Designing a minibinder against a DUF4369 domain-containing protein

The target is a DUF4369 domain-containing protein from Bacteroidota, or possibly one domain of it. Its binding site spans helices, strands and loops.

Target sequence: MTSTLIAIILTFLTLPSIYGQTKATSCDCPKTQYAGTKSDTTFHLSNGKTIVLCGYKNPDSKPATFSEFILAACGQGKIINFWGATLTCRLRVNKDVLLVDNLRNLPTGKGLKYQETVWTTEKIFFSGQKVIREVTVNRQIRKYSQDEIQTVLKMYKTATPGLNDSKMKLANKLFIATISGNKNARQYFKEFKSRFGTLDGAFAEEYHDLTAMLELWDRKE

Starting binder, 63 residues: MTYLFAVAYFNKKTGQIRAIRFLAKEPLDGEGIKEVLREYLRNELGIEDYKVVKMRLLAYIED

The predicted pose of the binder on its target:
């Protein structure tokens, strides 16, 4: 009895789930209505698992970011998840874990400056054949100083109803002051829609997202 | 200040969801964003049969 014959027989007994897969050389993108048919990037985990990213790389991003893509487990043909066009993600491998950073442009910079901020990180890894996905909020986001908080609170107190962009810049800063631990900013953020009235379009979506982000921030981890 | 917008649409003929990102020097409202999308789809892709799915302001970019 040869080891080759036993291996061939065992392979054929399991083939219905793997038949038609190109071994060692192929990590083709599954068909989907959301992404292109050709992979841009393949991630190799330290445990031999491989994940393909299928989608669109944002132009001029360094390091590369992606906004409309799927991740799929190579060899299984299984879609792990879809990330929509309104998200911006950066991906990196740490040993046997793929990390997906959800990036937001927030006024977390010194002097209330807008900068790229990691909002959440999603860990993707394997337990046997099962894909595990765990999302954590980045608790290391730069927090406002007391001077920065007082500036934002003064901006809220002196604000008048105005253009949507002025309102949303204030809401963004109130959000950062809130996660910095300021109770007055939290109150002002919660009252924001009542004081400044109806929002529309992308503006309404942005406020909705900030509200969902605060709910996520407040959850016990 | 420069604004980065994204708008996603459903192409009724192909069943595909796609998006564009664009920069604007002014903060556009919902109708302004839809007009940018309409002009782009008509002029660059020849797409007329679509539905807007979502719009977002992704970034405030300092000048």
């Amino acid at each position: 009895m040869t080891s080759t014959l036993i291996a061939i027989i065992l392979t054929f007994l399991t083939l219905p789930s793997i038949y038609g897969q190109t071994k060692a050389t192929s990590c083709d993108c599954p068909k989907t209505q959301y992404a292109g048919t050709k992979s841009d990037t393949t991630f190799h985990l330290s445990n031999g698992k491989t994940i393909v990213l299928c989608g669109y790389k944002n132009p001029d991003s360094k390091p590369a970011t992606f906004s409309e893509f799927i991740l799929a487990a190579c060899g299984q043909g299984k879609i792990i998840n879809f990330w929509g066009a309104t998200l911006t993600c950066r991906l990196r491998v740490n040993k046997d874990v793929l990390l997906v950073d959800n990036l937001r442009n927030l006024p977390t910079g010194k002097g209330l400056k807008y900068q790229e901020t990691v909002w959440t990180t999603e860990k993707i890894f394997f337990s046997g054949q099962k894909v595990i996905r765990e999302v954590t909020v980045n608790r290391q986001i730069r927090k406002y100083s007391q001077d920065e908080i007082q500036t934002v609170l003064k901006m809220y107190k002196t604000a008048t109803p105005g253009l949507n962009d002025s309102k949303m810049k204030l809401a963004n800063k109130l959000f950062i002051a809130t996660i910095s631990g300021n109770k007055n900013a939290r109150q002002y953020f919660k009252e924001f829609k009542s004081r400044f009235g109806t929002l529309d379009g992308a503006f309404a979506e942005e406020y909705h997202d900030l509200t969902a982000m605060l709910e996520l921030w407040d959850r016990k981890e | 200040m420069t604004y980065l917008f994204a708008v996603a649409y459903f192409n009724k003929k192909t069943g595909q969801i796609r998006a564009i990102r664009f920069l604007a020097k002014e903060p556009l409202d919902g109708e302004g964003i839809k007009e940018v999308l309409r002009e782009y789809l008509r002029n660059e892709l020849g797409i007329e049969d679509y539905k807007v799915v979502k719009m977002r302001l992704l970034a405030y970019i300092e000048d």

Initially, binder Tyr3, Arg21 and Tyr60 hydrogen-bond to target Asp165, Ser67 and Glu206 respectively, and binder Arg56 forms a salt bridge with target Asp209. All structures and binding effects here are computed, not measured. Each variant is made from, and compared with, the best design so far, called the template. Edits always name binder residues.

1. Variant p.Gly15Asp/p.Arg18Lys/p.Ala19Met/p.Glu62Gln has far lower predicted affinity than the template. Binder Arg18 originally hydrogen-bonds to the backbone of target Gln33, while the other three residues only graze the target. The variant cannot be placed reliably, so the responsible edit is unknown.

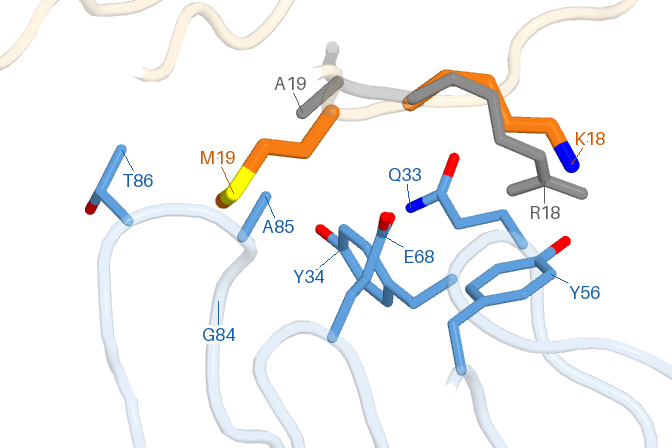
Edits p.Arg18Lys/p.Ala19Met are overlaid on the template pose near target Gln33, Glu68 and Ala85, with old side chains gray, new ones orange and target residues blue. Each close-up shows one of several predicted models, with close polar atoms joined by dashes; some don't hold up in repeat predictions, and the text doesn't count them.

2. Variant p.Met1Arg/p.Tyr60Ile is flagged in prediction as probably looser than the template. There, binder Met1 and Tyr60 lie against target Lys169, and the tyrosine also reaches target Tyr114 and Glu206. No dependable arrangement emerges, but isoleucine lacks a hydrogen-bonding side chain, and the new arginine might repel Lys169.

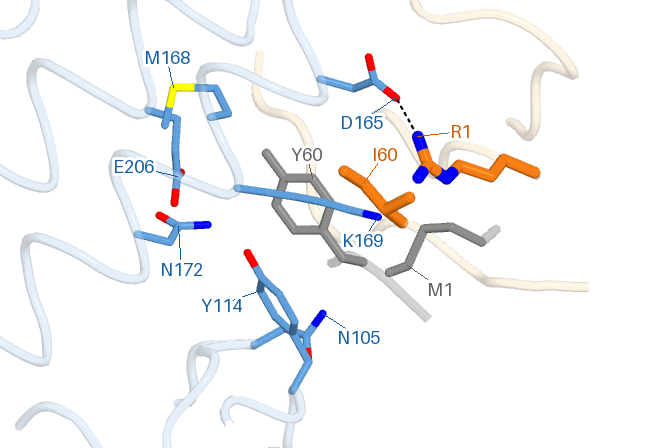
Edits p.Tyr60Ile/p.Met1Arg appear with target Tyr114, Lys169 and Glu206.

3. Edits p.Arg21Lys/p.Leu57Lys may, by prediction, render the binder less potent than the template. Binder Arg21 hydrogen-bonds to target Ser67, Thr88 and the Leu87 backbone, while binder Leu57 brushes target Ala202 and Glu206. Lysine may be unable to reproduce arginine's spread of bonds, although the variant's own contacts are uncertain.

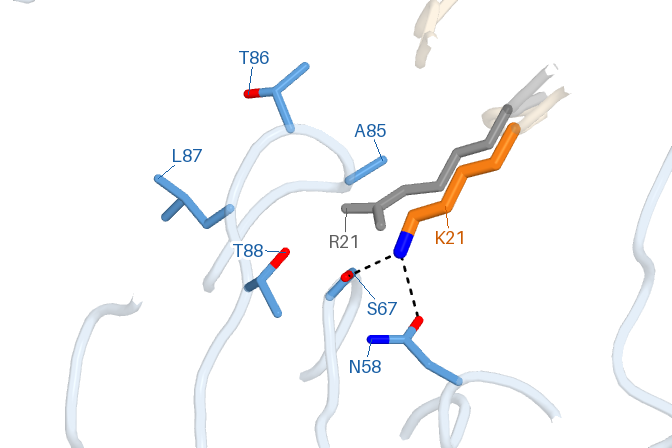
Edit p.Arg21Lys appears with target Ser67, Leu87 and Thr88.

4. For p.Ala19Tyr/p.Ile33Met, computed affinity is far below the template's. Binder Ala19 just reaches target Glu68 and Ala85, and binder Ile33 skims target Ala202. A tyrosine ring might crowd the interface, but there is no trustworthy complex to confirm this.

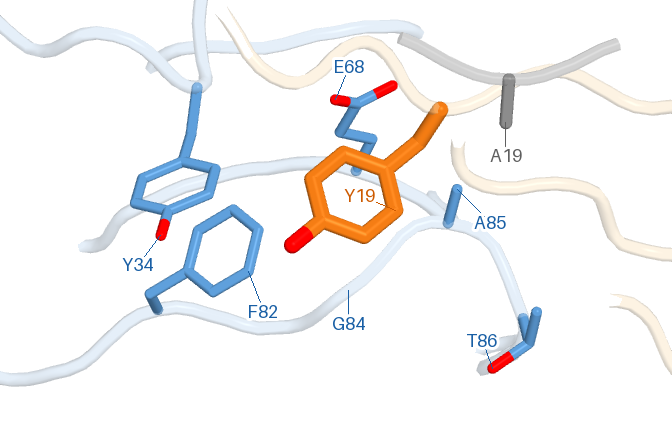
Edit p.Ala19Tyr is overlaid on the template pose beside target Glu68 and Ala85.

5. Modelling flags p.Phe5Tyr/p.Ile17Met/p.Ala19Pro/p.Arg21Lys as probably looser than the template. Beforehand, binder Phe5 rests on target Ala202 and binder Ile17 on target Tyr34; afterwards, the binding geometry is unresolved. Proline removes a backbone hydrogen-bond donor from the binder's second strand, and Arg21 is again replaced, so either could contribute.

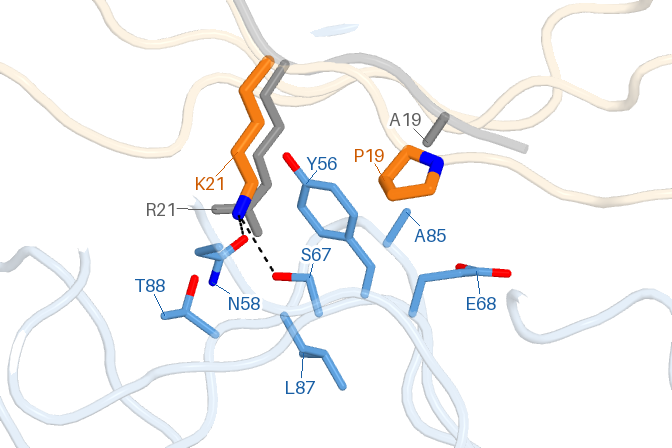
Edits p.Arg21Lys/p.Ala19Pro appear with target Ser67, Glu68, Ala85 and Thr88.

6. Edits p.Ile33Thr/p.Glu62Lys are expected to leave the binder less potent than the template. Binder Ile33 lightly touches target Ala202, as binder Glu62 does target Lys113 and Tyr114. Reversing the charge beside Lys113 could cause repulsion, though the variant finds no convincing placement to show it.

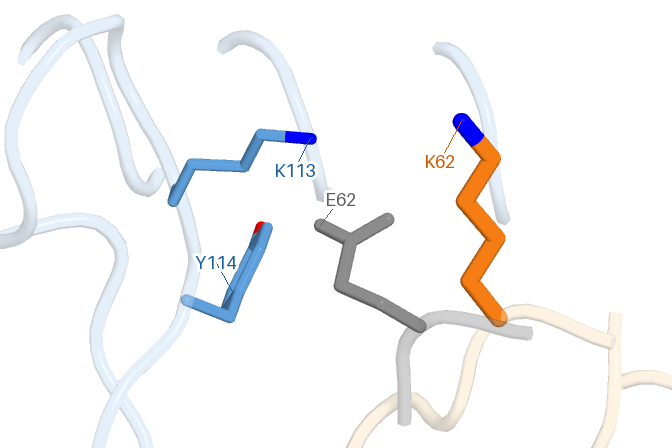
Edit p.Glu62Lys is overlaid on the template pose beside target Lys113 and Tyr114.

7. Variant p.Asp29Ser/p.Val36Thr/p.Arg56Lys/p.Tyr60Arg has far higher predicted affinity and becomes the template. Binder Arg60 keeps the tyrosine's backbone hydrogen bond to target Asn105 and its packing against target Tyr114 and Lys169, while forming salt bridges with target Asp165 and Glu206. Binder Ser29 removes a negative charge near target Asp200 and meets target Phe203. Binder Lys56 keeps the bridge to target Asp209, adds one to Glu205, and avoids the old arginine's closeness to target Arg104. Position 36 makes no lasting contact either way. The binder shifts, engaging target Tyr114 through its Met1 and Glu62, while its Phe5 leaves target Ala202 and its Met55 leaves target Gly201. Better charge matching plausibly explains the gain, but no edit is isolated.

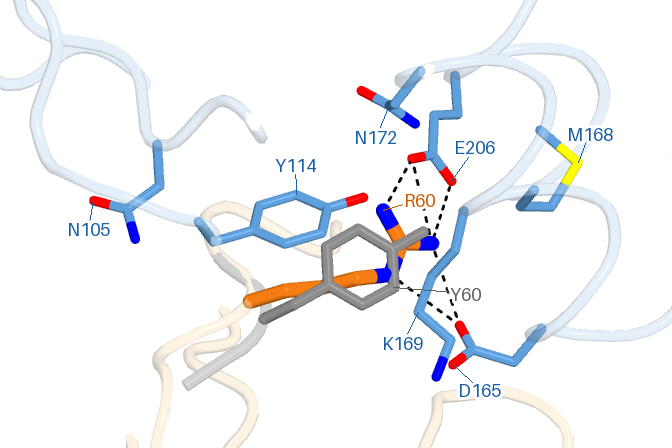
Edit p.Tyr60Arg appears with target Asn105, Tyr114, Asp165 and Glu206.

8. Variant p.Leu23Lys/p.Lys51Phe is flagged in prediction as probably tighter than the template, and both edits carry forward. Neither strand position holds a target contact before or after. The binder shifts on the target, but contacts at the edited positions do not explain the gain.

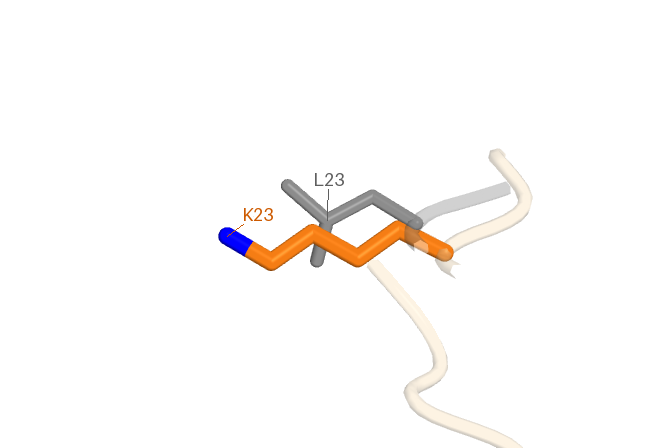
Edit p.Leu23Lys appears with no target residue near enough to draw.

9. Edits p.Phe5Trp/p.Pro27Leu/p.Gly30Leu/p.Leu57Tyr may, by prediction, render the binder far less potent. In the current template, binder Phe5 again rests on target Ala202, Pro27 on target Asp165 and Leu57 on target Phe203, while Gly30 grazes target Asp200. Every replacement is larger, which suggests crowding, although no reliable bound structure results.

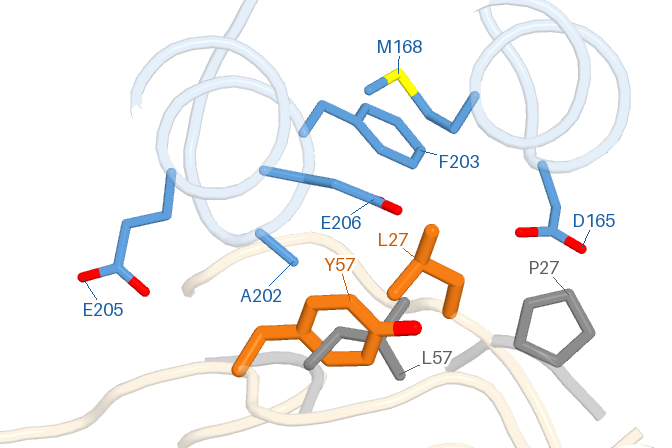
Edits p.Pro27Leu/p.Leu57Tyr appear with target Asp165, Ala202 and Phe203.

10. For p.Ile17Tyr/p.Ala19Lys/p.Pro27Leu/p.Lys56Met, computed affinity is lower than the template's. Binder Lys19 gains a salt bridge to target Glu68, binder Leu27 adds contact with target Phe203, and position 17 stays unengaged. Binder Met56 still touches target Thr86 and Asp209 but has no charge to pair with the aspartate. Losing that bridge may outweigh the additions.

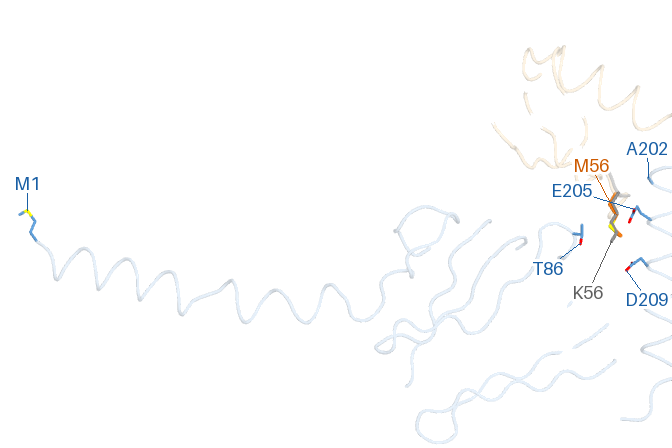
Edit p.Lys56Met appears with target Thr86, Glu205 and Asp209.

11. Modelling flags p.Met55Ile/p.Glu62Met as probably looser than the template. The shorter, branched Ile55 keeps target Ala202 but loses Gly201. Binder Met62 still lies against target Tyr114, yet gives up the hydrogen bond to its backbone and the contact with target Lys113. Binder Met1 also leaves Tyr114, and binder Lys56 nears the like-charged target Arg104, so several small costs may add up.

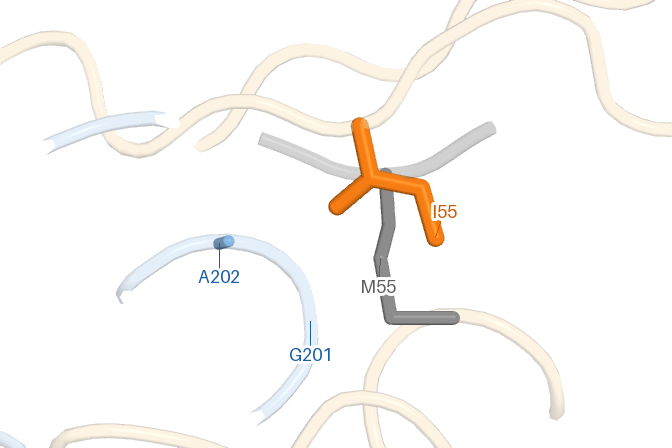
Edit p.Met55Ile appears with target Gly201 and Ala202.

12. Edits p.Met55Gln/p.Leu57Pro are expected to make the binder far less potent than the template. Polar Gln55 loses methionine's hold on target Gly201 and Ala202, and Pro57 meets target Ala202 instead of Phe203 as the binder shifts. Lost nonpolar packing and distortion of the third strand by proline are both plausible causes.

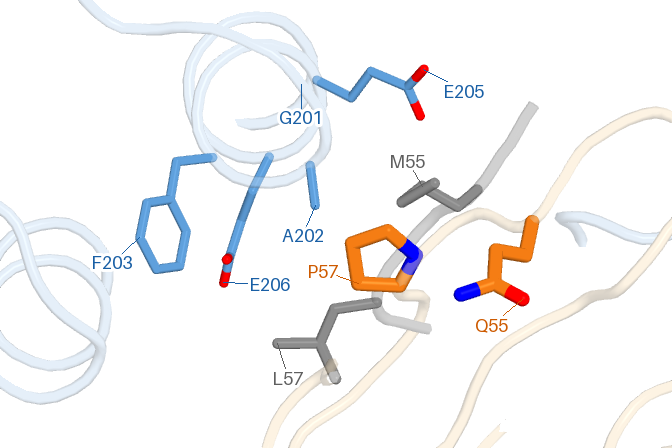
Edits p.Leu57Pro/p.Met55Gln appear with target Gly201, Ala202 and Phe203.

13. Variant p.Phe10Arg/p.Gly30Ala has higher predicted affinity and becomes the template. Position 10 has no persistent target contact in either form, and binder Ala30 grazes target Gly201 where glycine grazes Asp200. The binder resettles, bringing its Pro27 against target Phe203. Alanine may steady the binder's helix, but its effect cannot be separated from the arginine's.

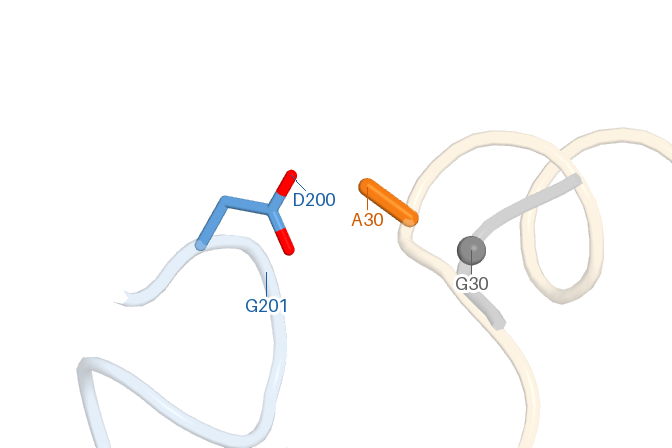
Edit p.Gly30Ala appears with target Asp200 and Gly201.

14. Variant p.Tyr3Glu/p.Arg18Leu/p.Lys25Ala/p.Leu28Phe is flagged in prediction as probably far looser than the template. Binder Tyr3 rests on and hydrogen-bonds to target Asp165, whereas the other three residues make little or no contact. Glutamate would face that aspartate with a like charge, a possible cause that the uncertain complex cannot confirm.

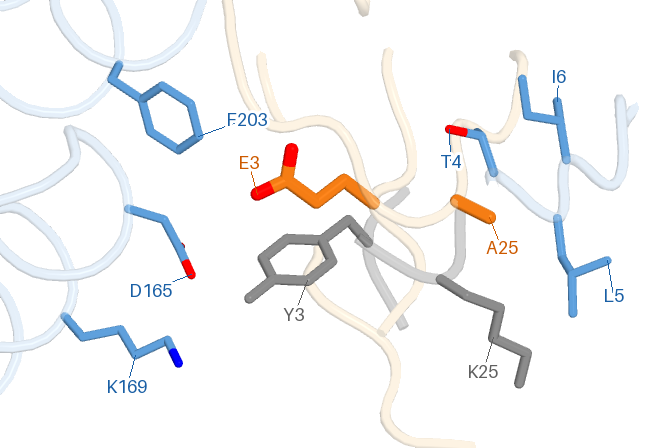
Edits p.Tyr3Glu/p.Lys25Ala are overlaid on the template pose near target Asp165, Lys169 and Phe203.

15. Edits p.Tyr3Leu/p.Ala19Gly/p.Lys23Tyr/p.Arg60Val may, by prediction, render the binder far less potent than the template. Positions 19 and 23 offer little direct contact, but binder Tyr3 and Arg60 both bond to target Asp165, and Arg60 also to target Glu206. No credible placement emerges, perhaps because leucine and valine leave these acids without polar partners.

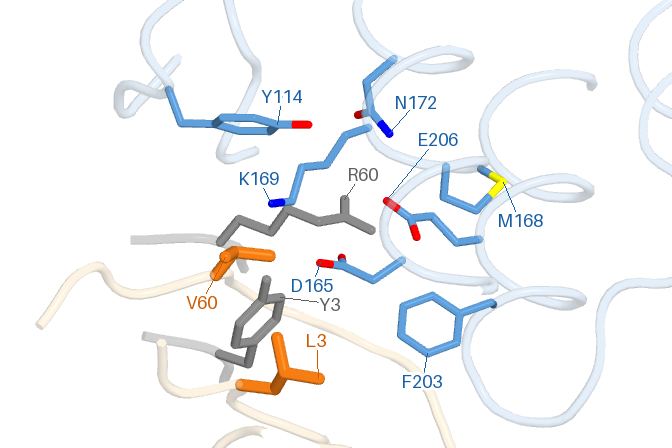
Edits p.Arg60Val/p.Tyr3Leu are overlaid on the template pose near target Tyr114, Asp165 and Glu206.

16. For p.Leu4Glu/p.Arg60Tyr, computed affinity is far below the template's. The restored Tyr60 keeps the backbone bond to target Asn105 and hydrogen-bonds to target Glu206, but both salt bridges disappear. Binder Glu62 also loses its packing against target Lys113 and Tyr114, and new contacts, including a bridge from binder Arg18 to target Glu68, apparently fail to compensate. Position 4 stays unengaged, though glutamate there could disturb the fold.

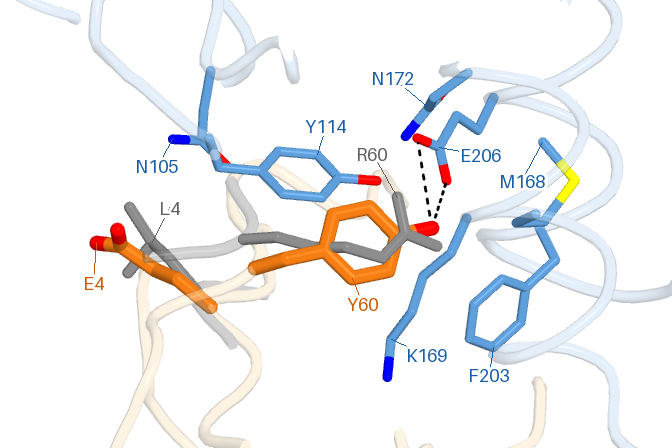
Edits p.Arg60Tyr/p.Leu4Glu appear with target Asn105, Tyr114, Lys169 and Glu206.

The best design overall is variant 13, which also carries the edits of variants 7 and 8. It has a confidently modelled interface and is predicted to bind far better than the starting binder.

Final sequence: MTYLFAVAYRNKKTGQIRAIRFKAKEPLSAEGIKETLREYLRNELGIEDYFVVKMKLLARIED

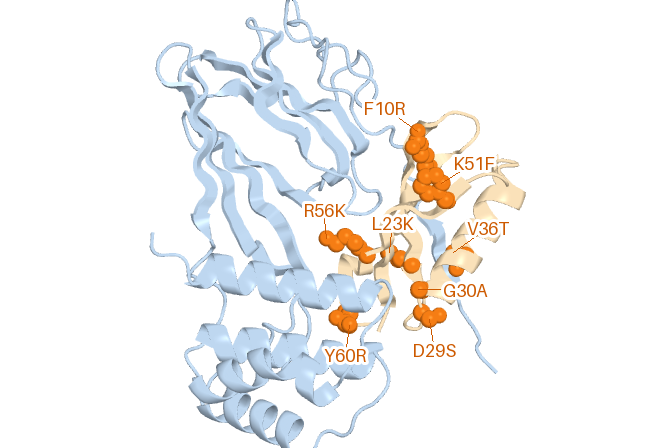
The whole final complex shows the target in pale blue and the binder in pale orange, with side chains that differ from the start as orange spheres.

The predictions favor a binder whose third strand meets the target's acids with positive charge: Arg60 for target Asp165 and Glu206, and Lys56 for target Asp209. They also favor hydrogen-bonding side chains, with Tyr3 at target Asp165, Arg21 at target Ser67 and the Ala85 backbone, and Glu62 at the target Tyr114 backbone. Nonpolar binder residues Phe5, Pro27, Met55 and Leu57 cover the target patch from Gly201 to Phe203.

The predictions disfavor like charges across the interface, uncharged residues at binder positions 56 and 60, proline in the strands, and several bulkier side chains together around that patch. Because every variant combines edits, each single-position preference remains an inference.